Changing a nanobody against a LuxR-type protein

The target was an HTH luxR-type domain-containing protein from an unclassified Mesorhizobium.

Target sequence: MLFAQSTIFGANGCGAETMERPPIEEIPNLSTRERECILWTARGKSSWEMGKILNISENTVNFHMKNVMRKLGAGSRTVAAIKAVSFGILELEEVVTATELSSGDD

Starting nanobody, numbered sequentially along the chain: QVQLQESGGGLVQPGGSLRLSCAASGSISSIAAMGWYRQPPGKQREWVATIDSEGNTDYADSVKGRFAISRDNAKNTVYLQMNDLKPEDTAVYYCNADSKRGESWGQGTQVTVSS

The two are predicted to dock like this:
């Protein structure tokens, strides 16, 4: 878990054996709401949808997402979600599994 | 539940200043962000400013550089310093708190900017 970052990307591809997760003090501290917002963003939800899910206003969702993007150094929500997984803030399984939930008992 | 009490509204001339206060009580440990909205006469409520527990702030473009939101954690109070007030700032100002159980709203305080 501590070394989940980049092992897949750099492992034996071109000799990038320094692909470690940043030290814990360099991992941005997201608030509980910020983590919830980036998780639902990674699952493909709009700010309006997240507001309904989290029972907060769309404006407050946008505020949290702006902070998340700043803390992660991301220029887009997509990059923010990727970085959140890379830093170990989100687990890839919790994002990918939820994205595939439309495959219920059809 | 979170209860919000606004104060500090009033009548002021253009170019003047007011400071609004919003005291939060009740289940305040769950508050993630607080902010101010306003409802001008005959118009829909619009967002003004937001502050979180870490001190991050954001503002509507119409008030940037004139309004400043701040907080006093010891008093569980959020302030809106309004400078260089204009007639278009006339509105009922509402405090808002975002918590895990949803939004809470105050009853509003009237701000009137008139010559």
């Amino acid at each position: 878990m501590l070394f989940a970052q980049s092992t897949i990307f750099g492992a034996n591809g071109c000799g990038a054996e320094t692909m470690e997760r940043p030290p814990i003090e360099e991992i941005p501290n997201l608030s509980t709401r910020e983590r919830e917002c980036i998780l639902w963003t990674a699952r493909g939800k709009s700010s309006w949808e997240m507001g309904k899910i989290l029972n907060i206003s769309e404006n407050t969702v946008n505020f949290h997402m702006k902070n998340v993007m700043r803390k992660l150094g991301a220029g887009s929500r997509t990059v923010a979600a990727i970085k959140a997984v890379s830093f170990g803030i989100l687990e890839l399984e919790e994002v990918v599994t939820a994205t595939e939930l439309s495959s219920g008992d059809d | 539940q979170v209860q919000l009490q606004e104060s500090g509204g009033g009548l002021v001339q253009p170019g003047g200043s007011l400071r609004l206060s919003c005291a939060a009580s009740g289940s305040i440990s769950s508050i993630a962000a607080m902010g101010w909205y306003r409802q001008p006469p005959g118009k829909q409520r619009e967002w003004v400013a937001t502050i979180d527990s870490e001190g991050n702030t954001d503002y509507a473009d119409s008030v940037k550089g004139r309004f400043a939101i701040s907080r006093d954690n010891a008093k569980n109070t959020v302030y809106l310093q309004m400078n260089d007030l204009k007639p278009e700032d006339t509105a009922v100002y509402y405090c808002n708190a975002d918590s895990k159980r949803g939004e809470s709203w105050g009853q509003g305080t009237q701000v009137t900017v008139s010559s």

All structures and outcomes here came from computation, and none was measured.

1. The first step changed the binder from A to I at position 32 in CDR1 and from G to D at position 102 in CDR3. Predicted binding was far weaker. In the parent, A32 rested against target R33, and G102 grazed target N55. The variant could not be placed reliably, so its contacts were unknown. The branched isoleucine may have crowded R33, or the loop may have taken poorly to aspartate.

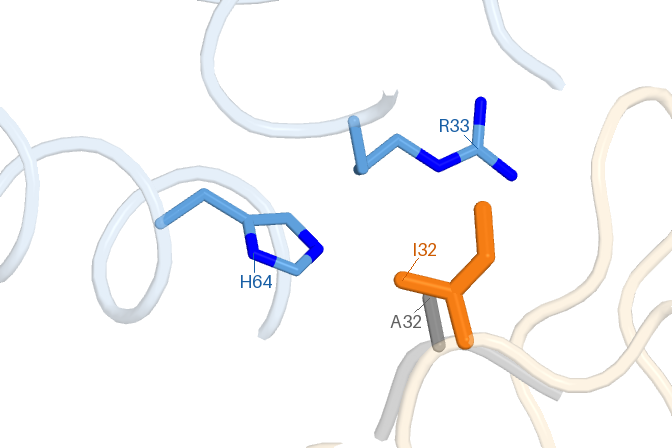
A to I at position 32 beside target R33 and H64, with the old side chain gray, the new one orange and the target's residues blue. These views use one predicted model apiece and draw its polar contacts as dashes; some don't hold up in repeat predictions, and the text doesn't count them.

2. The next step combined N to D at position 56, D to S at position 58, D to G at position 98 and R to G at position 101. The calculation strongly disfavored it. In CDR2, N56 had hydrogen-bonded to target R70 and D58 had formed a salt bridge with target K66, while D98 in CDR3 lay against target I56 and T60. No dependable complex emerged. Losing the salt bridge and loosening CDR3 with glycines were both plausible causes.

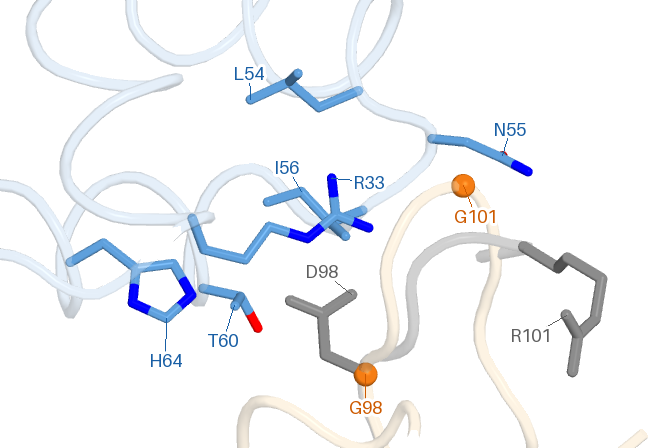
D to G at position 98 and R to G at position 101, overlaid on the parent's pose near target R33, N55, I56 and T60.

3. Then came D to N at position 52 and S to T at position 99. This pair was far inferior by the score. Binder D52 had sat against target F63, close to the like charge of target E34, and binder S99 had only brushed the target. Both changes were conservative, and the first removed a possible repulsion, yet the variant's placement was uncertain. The contacts did not explain this result.

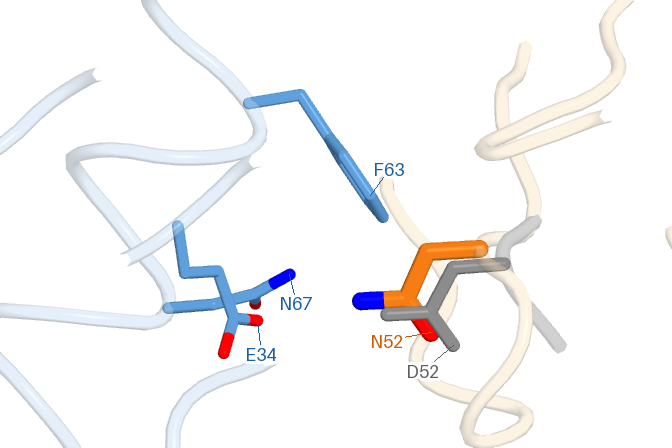
D to N at position 52, overlaid on the parent's pose near target E34, F63 and N67.

4. This step made I to T at position 51, D to S at position 52, D to Y at position 58 and S to R at position 99. It was expected to reduce affinity greatly. Binder D52 and D58 had both leaned on target F63, which binder I51 scarcely reached. Tyrosine could not replace the charge pairing with target K66, and the new arginine may have been repelled by target R33, although there was no trustworthy structure to check.

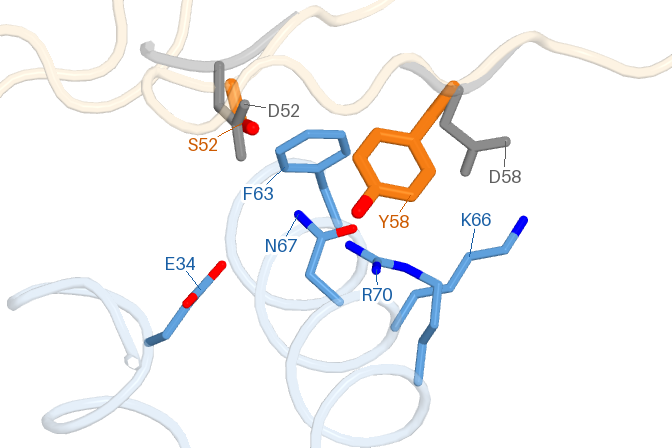
D to Y at position 58 and D to S at position 52, overlaid on the parent's pose near target E34, F63 and K66.

5. Still on the starting design, CDR3 received G to Q at position 102 and E to N at position 103. Predicted binding was stronger, and this variant became the parent. Q102 skimmed target N55 as glycine had, while position 103 shifted its contact from target S57 to I56.

The gains appeared elsewhere. Binder D98 acquired a salt bridge with target R33 and a hydrogen bond to target H64, and framework Y37 gained a hydrogen bond to target S57. Binder D58 lost its close packing against target K66 but kept the salt bridge. The pair of changes may have let the binder settle so that its existing polar groups found partners.

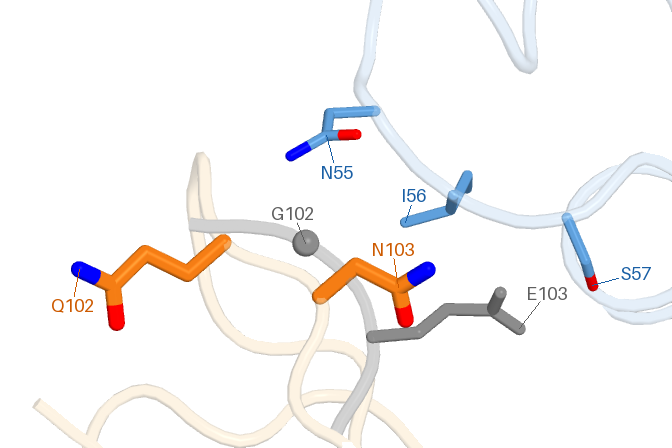
E to N at position 103 and G to Q at position 102, with target N55, I56 and S57.

6. The following step brought T to S at position 57, S to T at position 99 and Q to G at position 102. The calculation favored it, and all three changes were carried forward. Binder position 57 stayed at the fringe of target F63, and position 99 kept a backbone hydrogen bond to target R33. The restored glycine lightly touched target R33, L54, N55 and I56, where glutamine had reached only N55. Perhaps CDR3 lay closer to the target, but no single change could be credited.

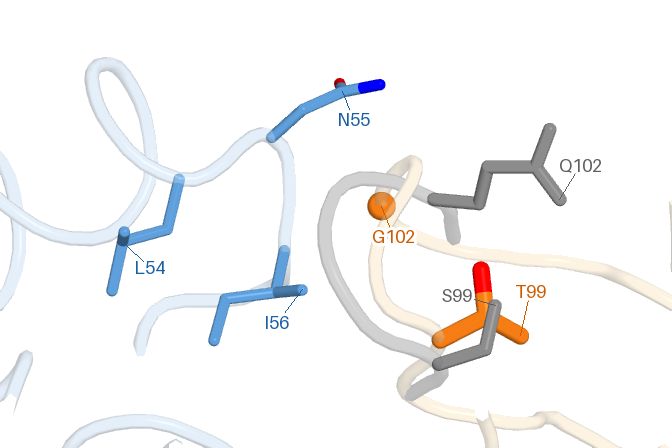
Q to G at position 102 and S to T at position 99, with target L54, N55 and I56.

7. On this new parent came N to D at position 56, R to S at position 101 and N to E at position 103. Predicted binding was essentially unchanged, and the parent was kept. Binder D56 made a salt bridge with target R70, replacing a hydrogen bond there and a contact with target N67. Binder S101 formed a backbone hydrogen bond to target N55, and E103 added hydrogen bonds to target S57. Polar groups must shed water to pair up, a cost that may have offset the new bonds.

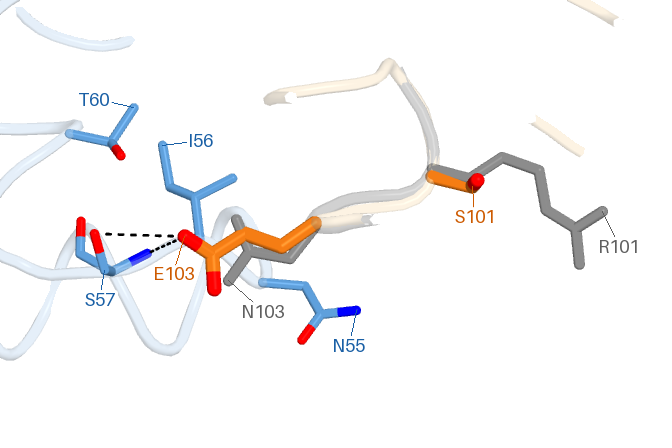
N to E at position 103 and R to S at position 101, with target N55, I56, S57 and T60.

8. Next were E to Y at position 54, D to N at position 98 and N to R at position 103. They were predicted to diminish binding sharply. In the parent, E54 paired with target K71 and D98 with target R33, while N103 bonded backbone to backbone with target N55. The variant had no well-defined position on the target. Removing two acids and adding a base probably suited this largely positive surface poorly.

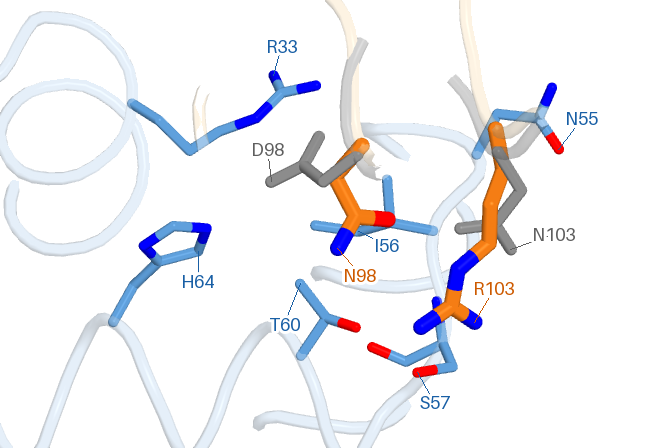
D to N at position 98 and N to R at position 103, overlaid on the parent's pose near target R33, N55, I56 and H64.

9. This step joined T to S at position 50, N to D at position 56, N to S at position 96 and D to E at position 98. By the score, the result was greatly inferior. Binder T50 had pressed on target F63, and N96 had just reached target T60. Glutamate kept the charge at position 98, but its extra length may have spoiled the fit with target R33 and H64. With four changes and no reliable model, that remained a guess.

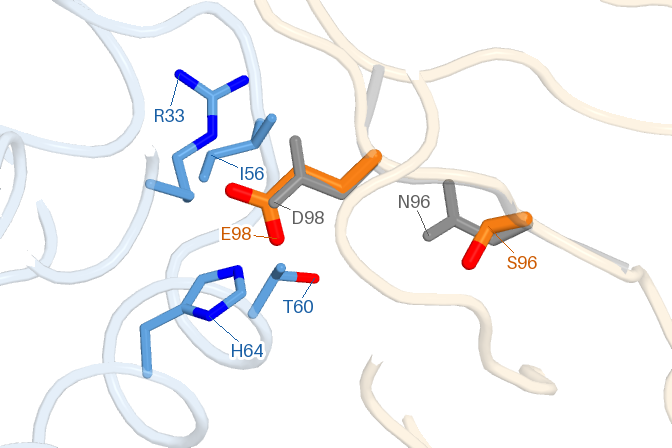
D to E at position 98 and N to S at position 96, overlaid on the parent's pose near target R33, I56, T60 and H64.

10. The parent then received T to V at position 50, D to V at position 58 and D to A at position 98. Predicted binding was much weaker. Valine resembles threonine in shape and might still have met target F63, but nonpolar side chains could not keep the salt bridges to target K66 and R33. The missing acids seemed the likelier cause, though the new contacts could not be established.

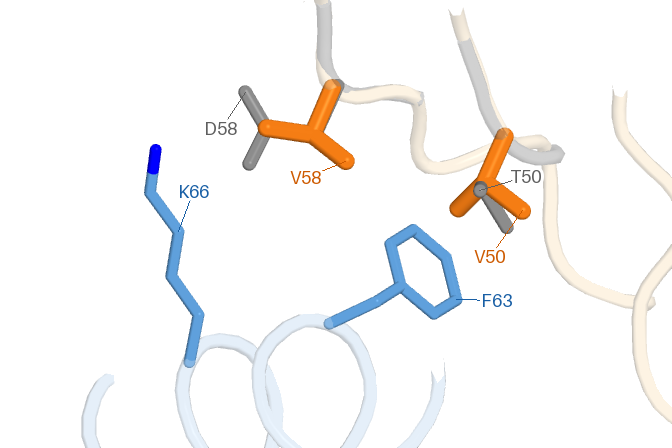
D to V at position 58 and T to V at position 50, overlaid on the parent's pose near target F63 and K66.

11. Tryptophans followed: E to W at position 54, S to W at position 57, D to W at position 98 and N to W at position 103. The set was heavily disfavored by the calculation, and no convincing arrangement was found. It removed the partners of target K71 and R33, and the large rings probably did not fit where binder D98 and N103 had nestled against target I56.

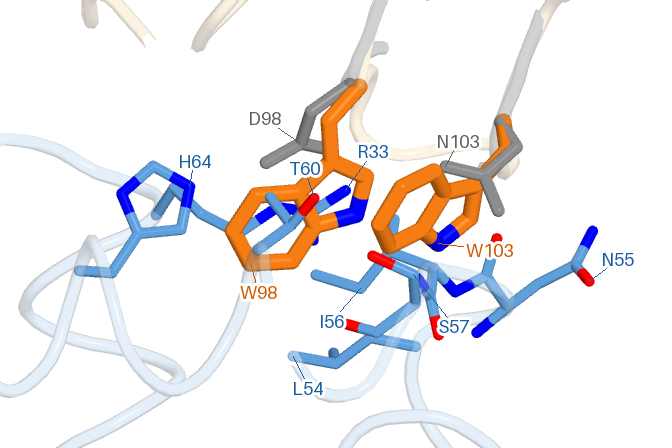
D to W at position 98 and N to W at position 103, overlaid on the parent's pose near target R33, N55, I56 and H64.

12. Another step made D to F at position 58, G to R at position 102 and N to D at position 103. This was expected to reduce affinity substantially. Phenylalanine might have stacked on target F63, but it gave up the salt bridge with target K66. Arginine also added bulk and charge where glycine had lain near target R33. Either could have mattered, and the model was too uncertain to decide.

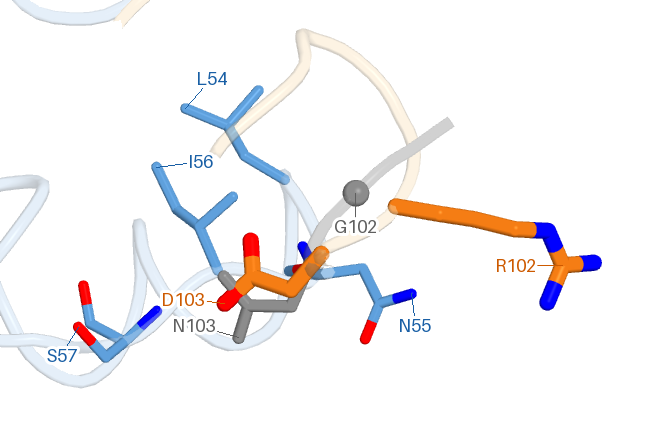
N to D at position 103 and G to R at position 102, overlaid on the parent's pose near target L54, N55, I56 and S57.

13. Then A to Q at position 33 was paired with R to Y at position 101. The variant was far inferior by the score and could not be positioned with confidence. Binder A33 in CDR1 had made only glancing contact with target F63 and H64, as had binder R101 with target N55. A light contact need not mean spare room, and glutamine may have been too long to sit against that helix.

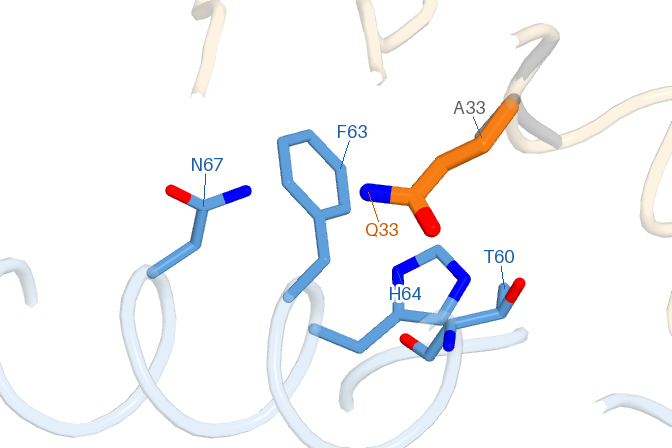
A to Q at position 33, overlaid on the parent's pose near target T60, F63, H64 and N67.

14. The next set was T to H at position 50, S to V at position 57, D to N at position 58 and R to F at position 101. It was predicted to diminish binding greatly. The first three positions had all bordered target F63. Histidine may have crowded that ring, and asparagine lacked the charge that had paired with target K66. No credible complex was available to test either idea.

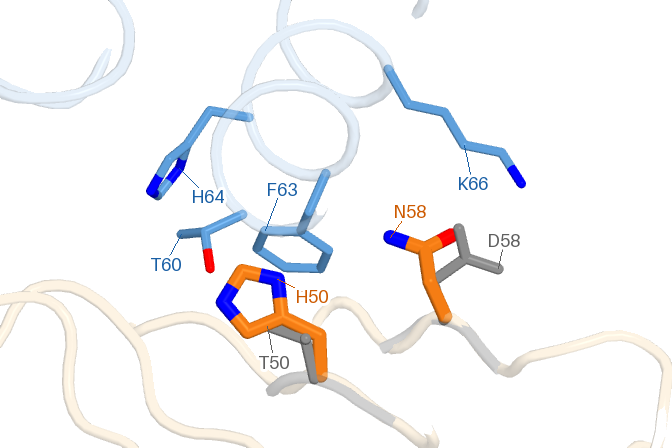
T to H at position 50 and D to N at position 58, overlaid on the parent's pose near target T60, F63, H64 and K66.

15. This step combined A to M at position 33, D to G at position 52, D to Y at position 98 and R to N at position 101. Predicted binding was far weaker, and the binding mode was unresolved. Glycine removed a side chain that had touched target F63 and, in this parent, hydrogen-bonded to target N67. Tyrosine removed the acid serving target R33 and H64, and together with methionine it may have overfilled that area.

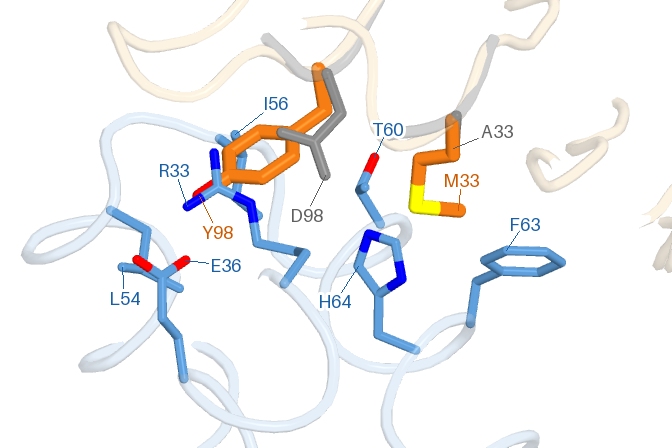
D to Y at position 98 and A to M at position 33, overlaid on the parent's pose near target R33, T60, F63 and H64.

16. The parent next took T to V at position 50, D to N at position 52, N to D at position 56 and N to E at position 103. The variant was superior by the score and replaced it. Binder V50 and N52 both stayed against target F63. N52 lost the hydrogen bond to target N67 but removed a like charge near target E34. Binder D56, though itself near E34, lay against target F63 and N67 and formed a salt bridge with R70. Binder E103 kept the contacts with target N55 and I56 and added a hydrogen bond to the backbone of target S57.

In effect, a negative charge moved from position 52 to a place where it had a partner, which may have helped. Context evidently mattered, since D56 and E103 had appeared in the neutral step 7, and N52 and V50 in the strongly disfavored steps 3 and 10.

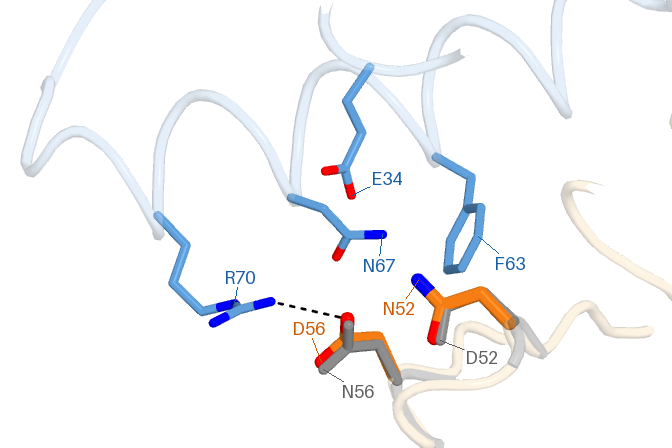
N to D at position 56 and D to N at position 52, with target E34, F63, N67 and R70.

The best design overall came from step 16: QVQLQESGGGLVQPGGSLRLSCAASGSISSIAAMGWYRQPPGKQREWVAVINSEGDSDYADSVKGRFAISRDNAKNTVYLQMNDLKPEDTAVYYCNADTKRGESWGQGTQVTVSS

It differed from the start by V50, N52, D56, S57 and T99, since positions 102 and 103 had returned to their original residues. Its predicted binding was far stronger than that of the starting design, although confidence in the modelled interface was only moderate.

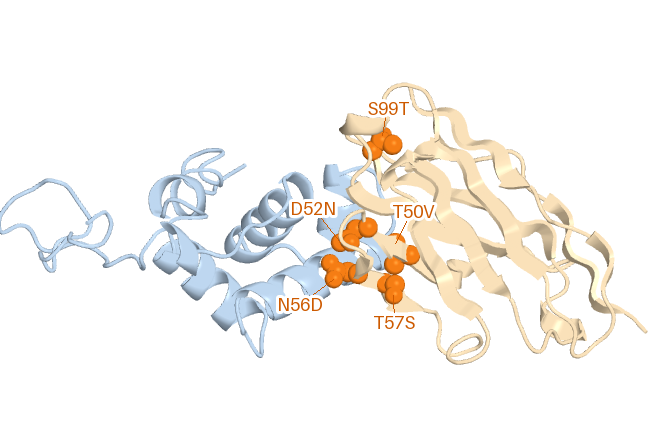
The final complex, with the target pale blue, the binder pale orange and the side chains that differ from the start as orange spheres.

For this target, the predictions favored acids placed opposite the basic residues of its helices: binder D98 with target R33, D58 with K66, D56 with R70 and E54 with K71. Binder D98 also reached target I56, T60 and H64. Every variant that replaced D98, D58 or E54 was strongly disfavored, although each carried other changes too.

Around target F63, the calculation favored modest side chains such as binder V50 and N52. Along the target loop from N55 to S57, it favored hydrogen bonds from the CDR3 backbone, E103 and framework Y37, with a small G102 alongside. Binder A32 and T99 met target R33, and framework W47 rested on target N59.

The predictions argued against neutralizing the paired acids, adding arginines to CDR3, or putting bulky side chains at binder positions 32, 33, 50, 58 and 98. They favored a compact, charge-matched surface, with each change judged in the company of its neighbours.